# Nanobody swaps against an Alba-like domain protein

The target was the DNA/RNA-binding protein Alba-like domain-containing protein from Dictyostelia.

Target sequence: MKMSNTNNNSADVTVINNTKKIKISSDVSKSLFYFSDLTARFLESEEFVDISGLGKAVSKVITTIDHLSSKNVVNVVKVHTGINSNVELVVRVSKGSGHSEYLKSMEERKSRNPTTNE

Starting nanobody, numbered sequentially along the chain: QVQLVESGGGLVQAGDSLRLSCAASGRTSSKGTSGWFRQALGKEREFVAVIFGSGGRTYYTDSVKGRFTISRDNAKNTVYLQMNSLKPEDTAVYYCARNVFLPEDGSSLDEVKFYWGQGTQVTVSS

The predicted pose of the binder on its target:
Amino acid sequence: MKMSNTNNNSADVTVINNTKKIKISSDVSKSLFYFSDLTARFLESEEFVDISGLGKAVSKVITTIDHLSSKNVVNVVKVHTGINSNVELVVRVSKGSGHSEYLKSMEERKSRNPTTNE
Amino acid sequence: QVQLVESGGGLVQAGDSLRLSCAASGRTSSKGTSGWFRQALGKEREFVAVIFGSGGRTYYTDSVKGRFTISRDNAKNTVYLQMNSLKPEDTAVYYCARNVFLPEDGSSLDEVKFYWGQGTQVTVSS
């Protein structure tokens, strides 16, 4: 018997007004490539995705958006702040013209180097 | 290495204008996003303005829309924040920030780094 609900870790993802929101942490255990790939994956089925970060994590949000925008993977639709004691930046993105090329390169990276030494 | 140096801060009266500059030294990329953040005494650093590297689109926090303008001059490796109609609530240390893609031609994506300046004080008296 196998009971598991560990796929699609919802701790990093929530839904607000029918829009998925990826919450980027300041923890270095997850790279910007992790968040970039996750964003591209969700845009396969979602019209919009929100990417957010609090405090020091705001730099990761900007860097993730730059990485994706530089390859036309996303279009930035809206940028705004949240309200709380820690500053939140929220960026809404939609699928860009380079999205399918990015997905193909993701699958090639995983096939070519399933285990990376650094 | 990249160093970012802010300048143009100071003490002004409410309603005045200031222009902040953020000069980058070292190897930089025109494709990286630049931004301004601020930190008031006893508060966390908050987003003020961003200019995205690709396309040059700008965004602002609500409290500064219509008063502040971010711009850049790629030839001078400098990003500006024009601050008009200053209010006492704008009093803070202003930090510039910049992503740098190295190498600039995009042959490798392993060298994306985010840099902060040392900050410049803006004080707006009533």

All structures and binding changes here came from a computational model, and none was measured.

## Step 1: S to L at position 29

Swapping S to L at position 29, in CDR1, likely left the binder neither tighter nor looser than the starting design. Neither side chain kept in touch with the target, so the greasier leucine apparently had nothing to bury itself against. The starting design remained the current lead.

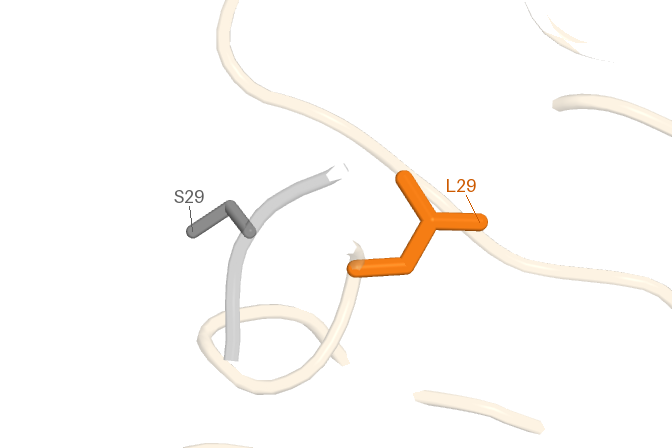
S to L at position 29, with the old side chain gray and the new one orange; target residues are blue in close-ups, but none is near enough to appear here. These views use one predicted model apiece and draw its polar contacts as dashes; a bond that most other predictions lack is treated as absent in the text.

## Step 2: Y to R at position 59

The predicted effect of Y to R at position 59, in CDR2, was reduced target engagement. Like the tyrosine, the arginine hydrogen-bonded to the backbone of target V76 and lay against target V76 and V79. Binder W116 even gained a contact with target V87. The contacts did not explain the loss, though a rigid ring may suit these strand valines better than a flexible, charged chain. The swap was dropped.

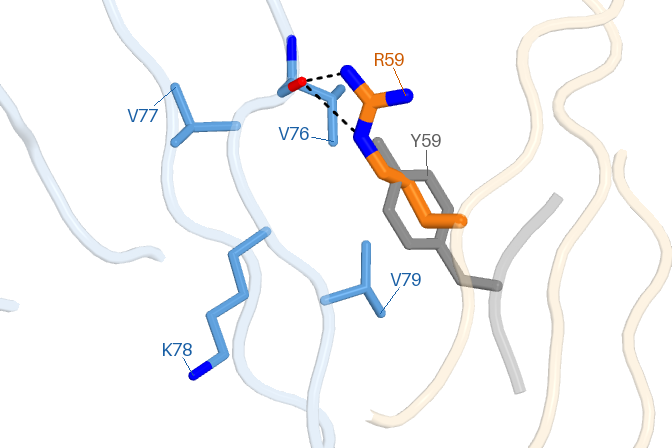
Y to R at position 59, with target V76, V77, K78 and V79.

## Step 3: L to D at position 109

Binding-wise, the variant with L to D at position 109, in CDR3, was predicted to be about unchanged. The leucine had rested against target H67, whereas the aspartate found no lasting partner. Meanwhile, binder F101 reached target S70. Either the leucine contact was worth little or the new one offset it. The current lead stayed.

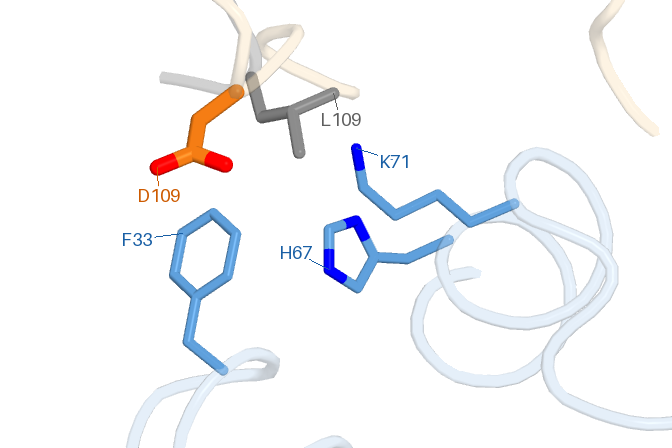
L to D at position 109, with target F33, H67 and K71.

## Step 4: R to W at position 57 and F to H at position 114

Together, R to W at position 57 (CDR2) and F to H at position 114 (CDR3) were expected to bind far less tightly than the current lead. Binder R57 had only grazed target V76, while binder F114 had covered S59 and I62 on a target helix. The variant could not be placed reliably, so its contacts were unknown. A more polar ring may have suited target I62 poorly, but this step could not separate the swaps. Both were dropped.

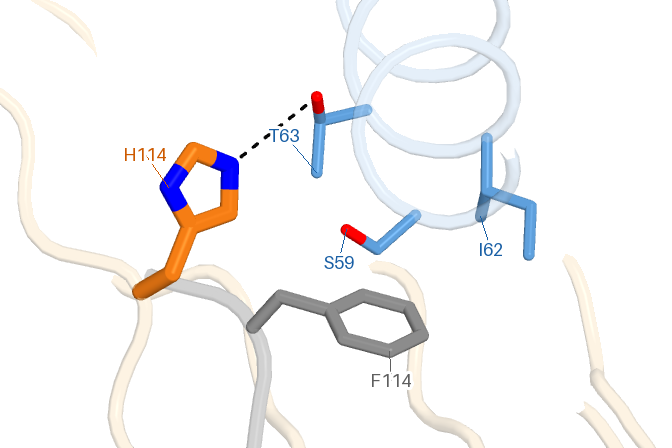
F to H at position 114, with target S59, I62 and T63.

## Step 5: F to Y at position 52 and R to V at position 57

F to Y at position 52 plus R to V at position 57, both in CDR2, gave a much worse predicted binder. Binder F52 had sat against the nonpolar target residues I65 and V79, and binder R57 had brushed target V76. No trustworthy arrangement emerged for the variant. An added hydroxyl near that greasy patch could have been costly, as could losing the arginine. Neither swap was kept.

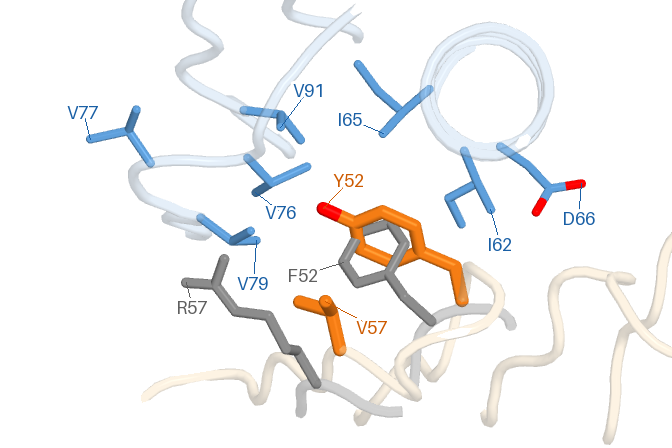
F to Y at position 52 and R to V at position 57, with target residues including I65, D66, V76 and V79.

## Step 6: R to I at position 57 and N to V at position 99

Under R to I at position 57 and N to V at position 99 (CDR3), predicted affinity moved sharply downward. Binder N99 had hydrogen-bonded to target T63, which a valine side chain cannot do, and the model found no convincing placement for the variant. Every failed pair so far had also replaced binder R57, casting suspicion on that position despite its light contact with target V76. The pair was dropped.

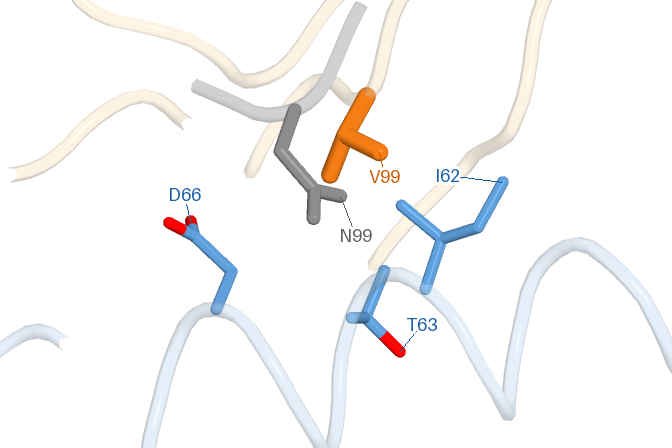
N to V at position 99, with target I62, T63 and D66.

## Step 7: F to M at position 101

Swapping F to M at position 101, in CDR3, likely made the binder no tighter or looser than the current lead. The phenylalanine had leaned on target D66, while the methionine just skimmed target T63. A purely nonpolar contact with an acidic residue was perhaps cheap to give up. The swap was not adopted.

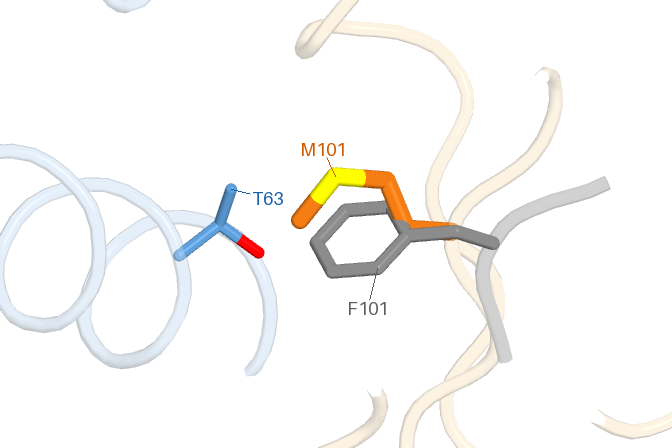
F to M at position 101, with target T63.

## Step 8: T to K at position 33

With T to K at position 33, in CDR1, computed target engagement was greatly reduced. The threonine had nestled against target I62 and hydrogen-bonded to target D66. Lysine might in principle pair with that aspartate, but the variant had no dependable docking. Its long, charged chain probably did not fit a spot so close to the helix. The threonine stayed.

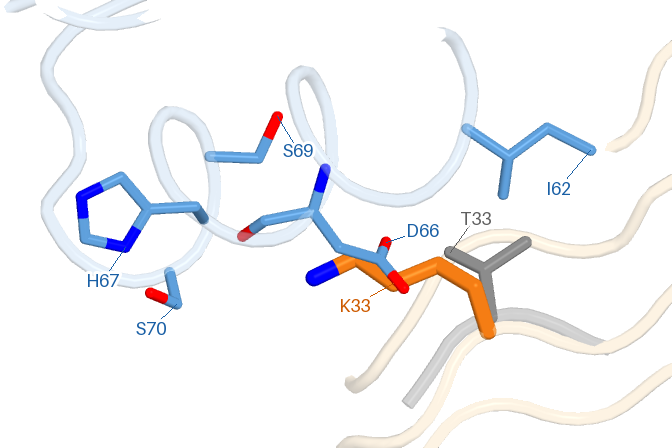
T to K at position 33, overlaid on the earlier design's pose, with target I62, D66, H67, S69 and S70.

## Step 9: F to K at position 52

In the model, the variant with F to K at position 52 was severely impaired for binding. The ring had lain against target I65 and V79, and with lysine the binder's position became uncertain. Burying a charge against nonpolar side chains is expensive, which plausibly explained the result. The swap was discarded.

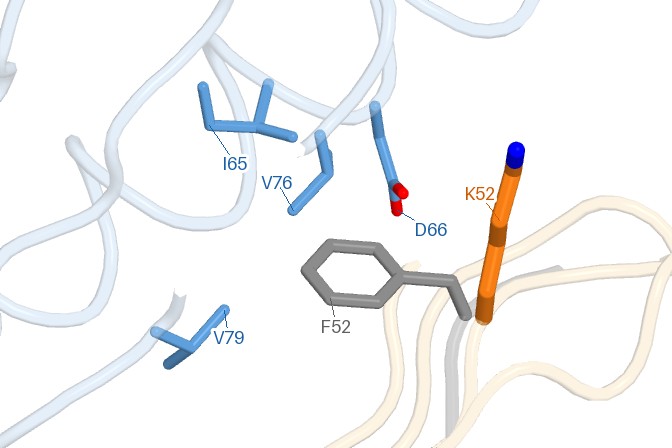
F to K at position 52, overlaid on the earlier design's pose, with target I65, D66, V76 and V79.

## Step 10: F to T at position 52

Taken alone, F to T at position 52 was predicted to bind less tightly than the current lead. The threonine gave up target I65 and V79, and instead touched and hydrogen-bonded to target D66. The new bond apparently did not repay the lost nonpolar contact. The phenylalanine stayed.

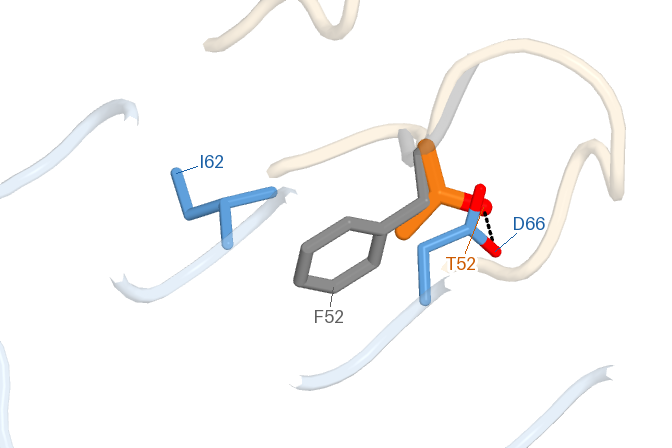
F to T at position 52, with target I62 and D66.

## Step 11: T to I at position 33 and D to S at position 110

T to I at position 33 with D to S at position 110 (CDR3) produced a far worse binder in the prediction, with no reliable fit to the target. Isoleucine lacks the hydroxyl that binder T33 had offered target D66, while binder D110 had made no regular contact. That made position 33 the likelier cause, although the aspartate might have supported the shape of CDR3. Both swaps were dropped.

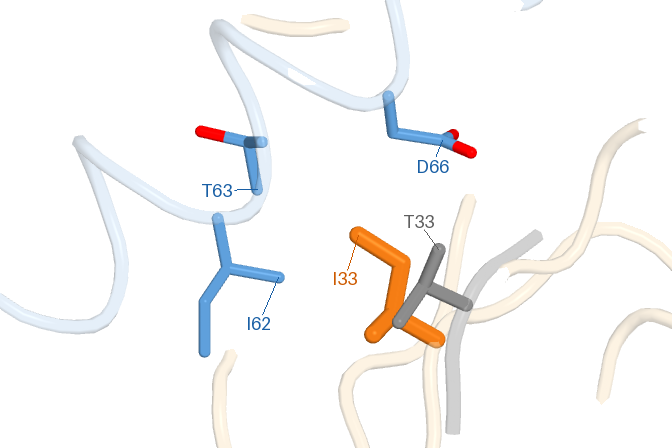
T to I at position 33, with target I62, T63 and D66.

## Step 12: N to V at position 99 and F to Y at position 101

Under N to V at position 99 and F to Y at position 101, computed affinity moved upward. Binder V99 traded the hydrogen bond to target T63 for close contact with target I62 and T63. Binder Y101 stayed against target D66 and added a hydrogen bond to it. Both changes made chemical sense, but neither could be credited alone. Valine was evidently acceptable here, pointing further toward position 57 as the trouble in step 6. This variant became the current lead.

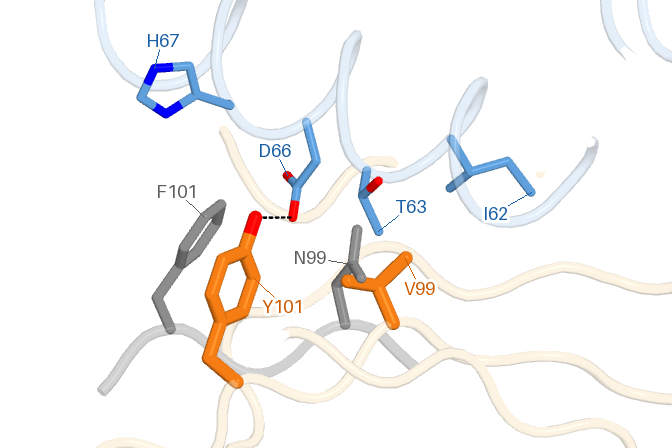
N to V at position 99 and F to Y at position 101, with target I62, T63, D66 and H67.

## Step 13: S to H at position 54

Swapping S to H at position 54, in CDR2, likely made a looser binder than the current lead. The serine had hydrogen-bonded to the backbone of target S69 and touched target S70. The histidine lay against target D66 and S70, with a backbone hydrogen bond involving D66. The binder shifted, and its Y101 no longer rested on target D66. The larger ring seemed to disturb the fit along the helix, and it was not kept.

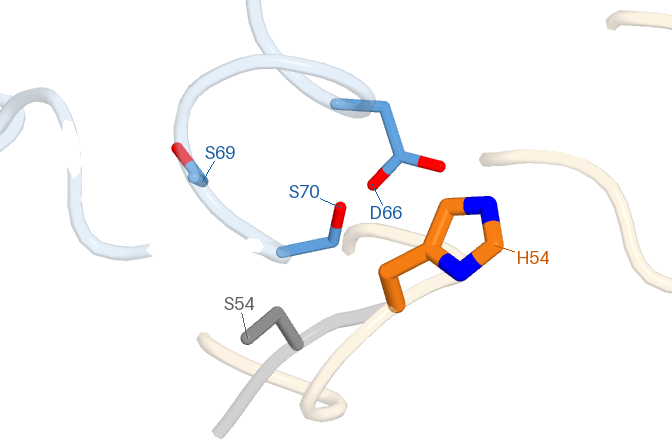
S to H at position 54, with target D66, S69 and S70.

## Step 14: T to N at position 33 and L to G at position 109

With T to N at position 33 and L to G at position 109, predicted engagement was comparable to the current lead. Binder N33 preserved the contacts with target I62 and D66, including the hydrogen bond, suggesting that a compact polar residue sufficed. Position 109 had no persistent contact before or after.

The binder shifted, bringing its E46 and F47 to target T81 and its F52 to target I62. In exchange, binder F52 left target V76, binder Y59 lost its hydrogen bond there, and binder V99 left target T63. These changes apparently balanced, and the current lead stayed.

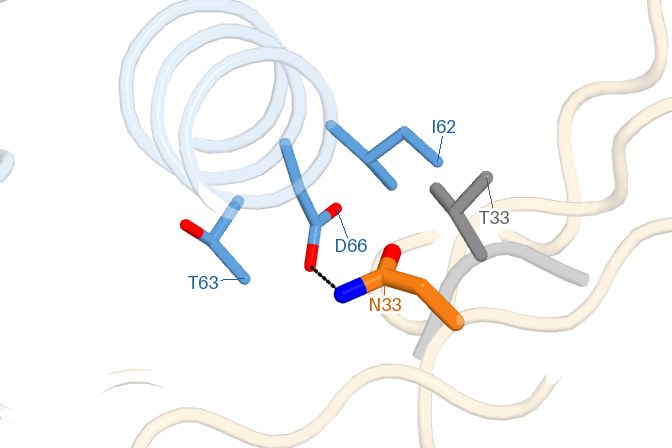
T to N at position 33, with target I62, T63 and D66.

## Step 15: V to I at position 112

Binding-wise, the variant with V to I at position 112, in CDR3, was computed to be improved. The valine had touched target T63, whereas the isoleucine met target H67 and L32, the latter on another helix. One extra carbon presumably let it reach a more hydrophobic surface. This became the current lead.

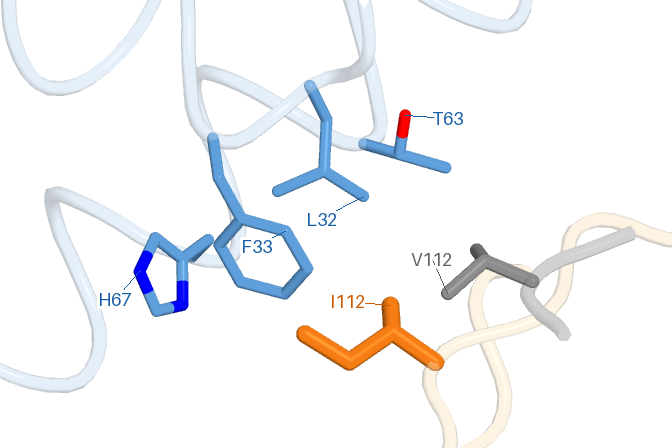
V to I at position 112, with target L32, F33, T63 and H67.

## Step 16: F to L at position 52

On its own, F to L at position 52 was expected to bind more tightly than the current lead. The phenylalanine had contacted target I65, V76 and V79, and the leucine kept only V76. Binder E46 also lost target N86, and binder S54 lost a contact with target S69. These losses did not explain the gain. Unlike the earlier replacements, leucine was fully nonpolar, and it may have fitted more easily than the ring. The swap was carried forward.

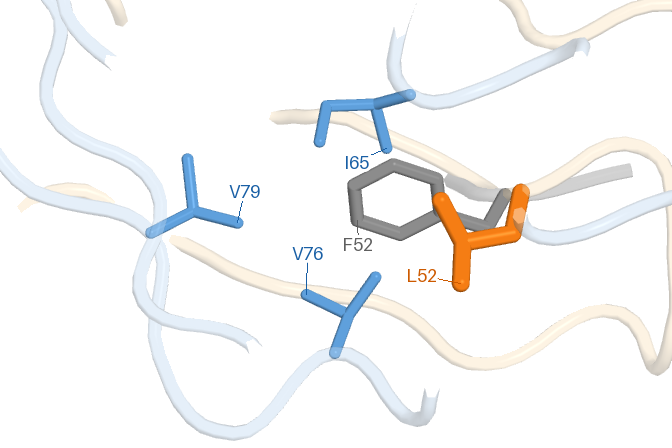
F to L at position 52, with target I65, V76 and V79.

## Step 17: R to W at position 57

R to W at position 57 gave a far worse predicted binder. In the current lead, the arginine hydrogen-bonded to the backbone of target V76, while the tryptophan merely lay against that residue. Binder L109 gained target H67, but binder E44 lost target V87 and binder V50 lost target V79. Arginine's long polar reach probably helped hold CDR2 at the strand, consistent with every replacement at this position faring badly. The swap was rejected.

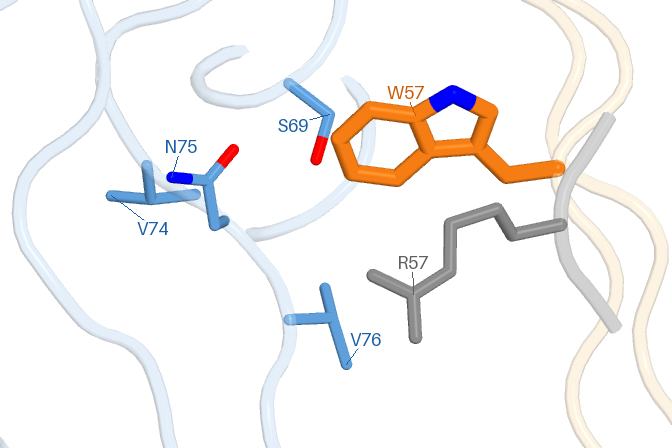
R to W at position 57, with target S69, V74, N75 and V76.

## The resulting design

The best design came from step 16. It carried F to L at position 52, N to V at 99, F to Y at 101 and V to I at 112. It was predicted to bind far better than the start, with a confidently modelled interface.

Final sequence: QVQLVESGGGLVQAGDSLRLSCAASGRTSSKGTSGWFRQALGKEREFVAVILGSGGRTYYTDSVKGRFTISRDNAKNTVYLQMNSLKPEDTAVYYCARVVYLPEDGSSLDEIKFYWGQGTQVTVSS

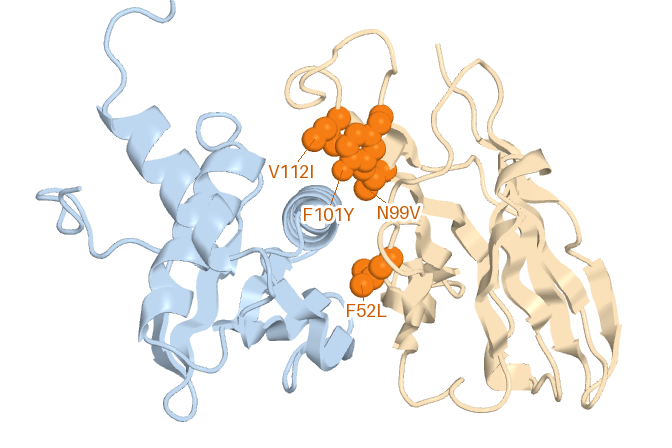
The whole final complex, with the target pale blue, the binder pale orange and the side chains that differ from the start as orange spheres.

## What this target wants

On the target helix spanning V58 to S70, the predictions favored hydrogen-bond partners for D66 with nonpolar cover around I62 and T63. A compact polar residue suited binder position 33, either threonine or, in one paired swap, asparagine. Binder V99 and Y101 were favored as a pair. Binder F37 and F114 added aromatic cover, and binder I112 extended the interface to target L32 and F33.

Along the target strands, the predictions favored binder R57 and Y59, both hydrogen-bonded to the backbone of target V76. Position 52 did best with a nonpolar side chain, especially leucine, while binder F47 and V50 covered target V79.

The predictions argued against lysine at binder position 33, polar or charged residues at 52, histidine at 54, hydrophobic replacements at 57 and arginine at 59. The swaps tried at 29 and 109 made little predicted difference.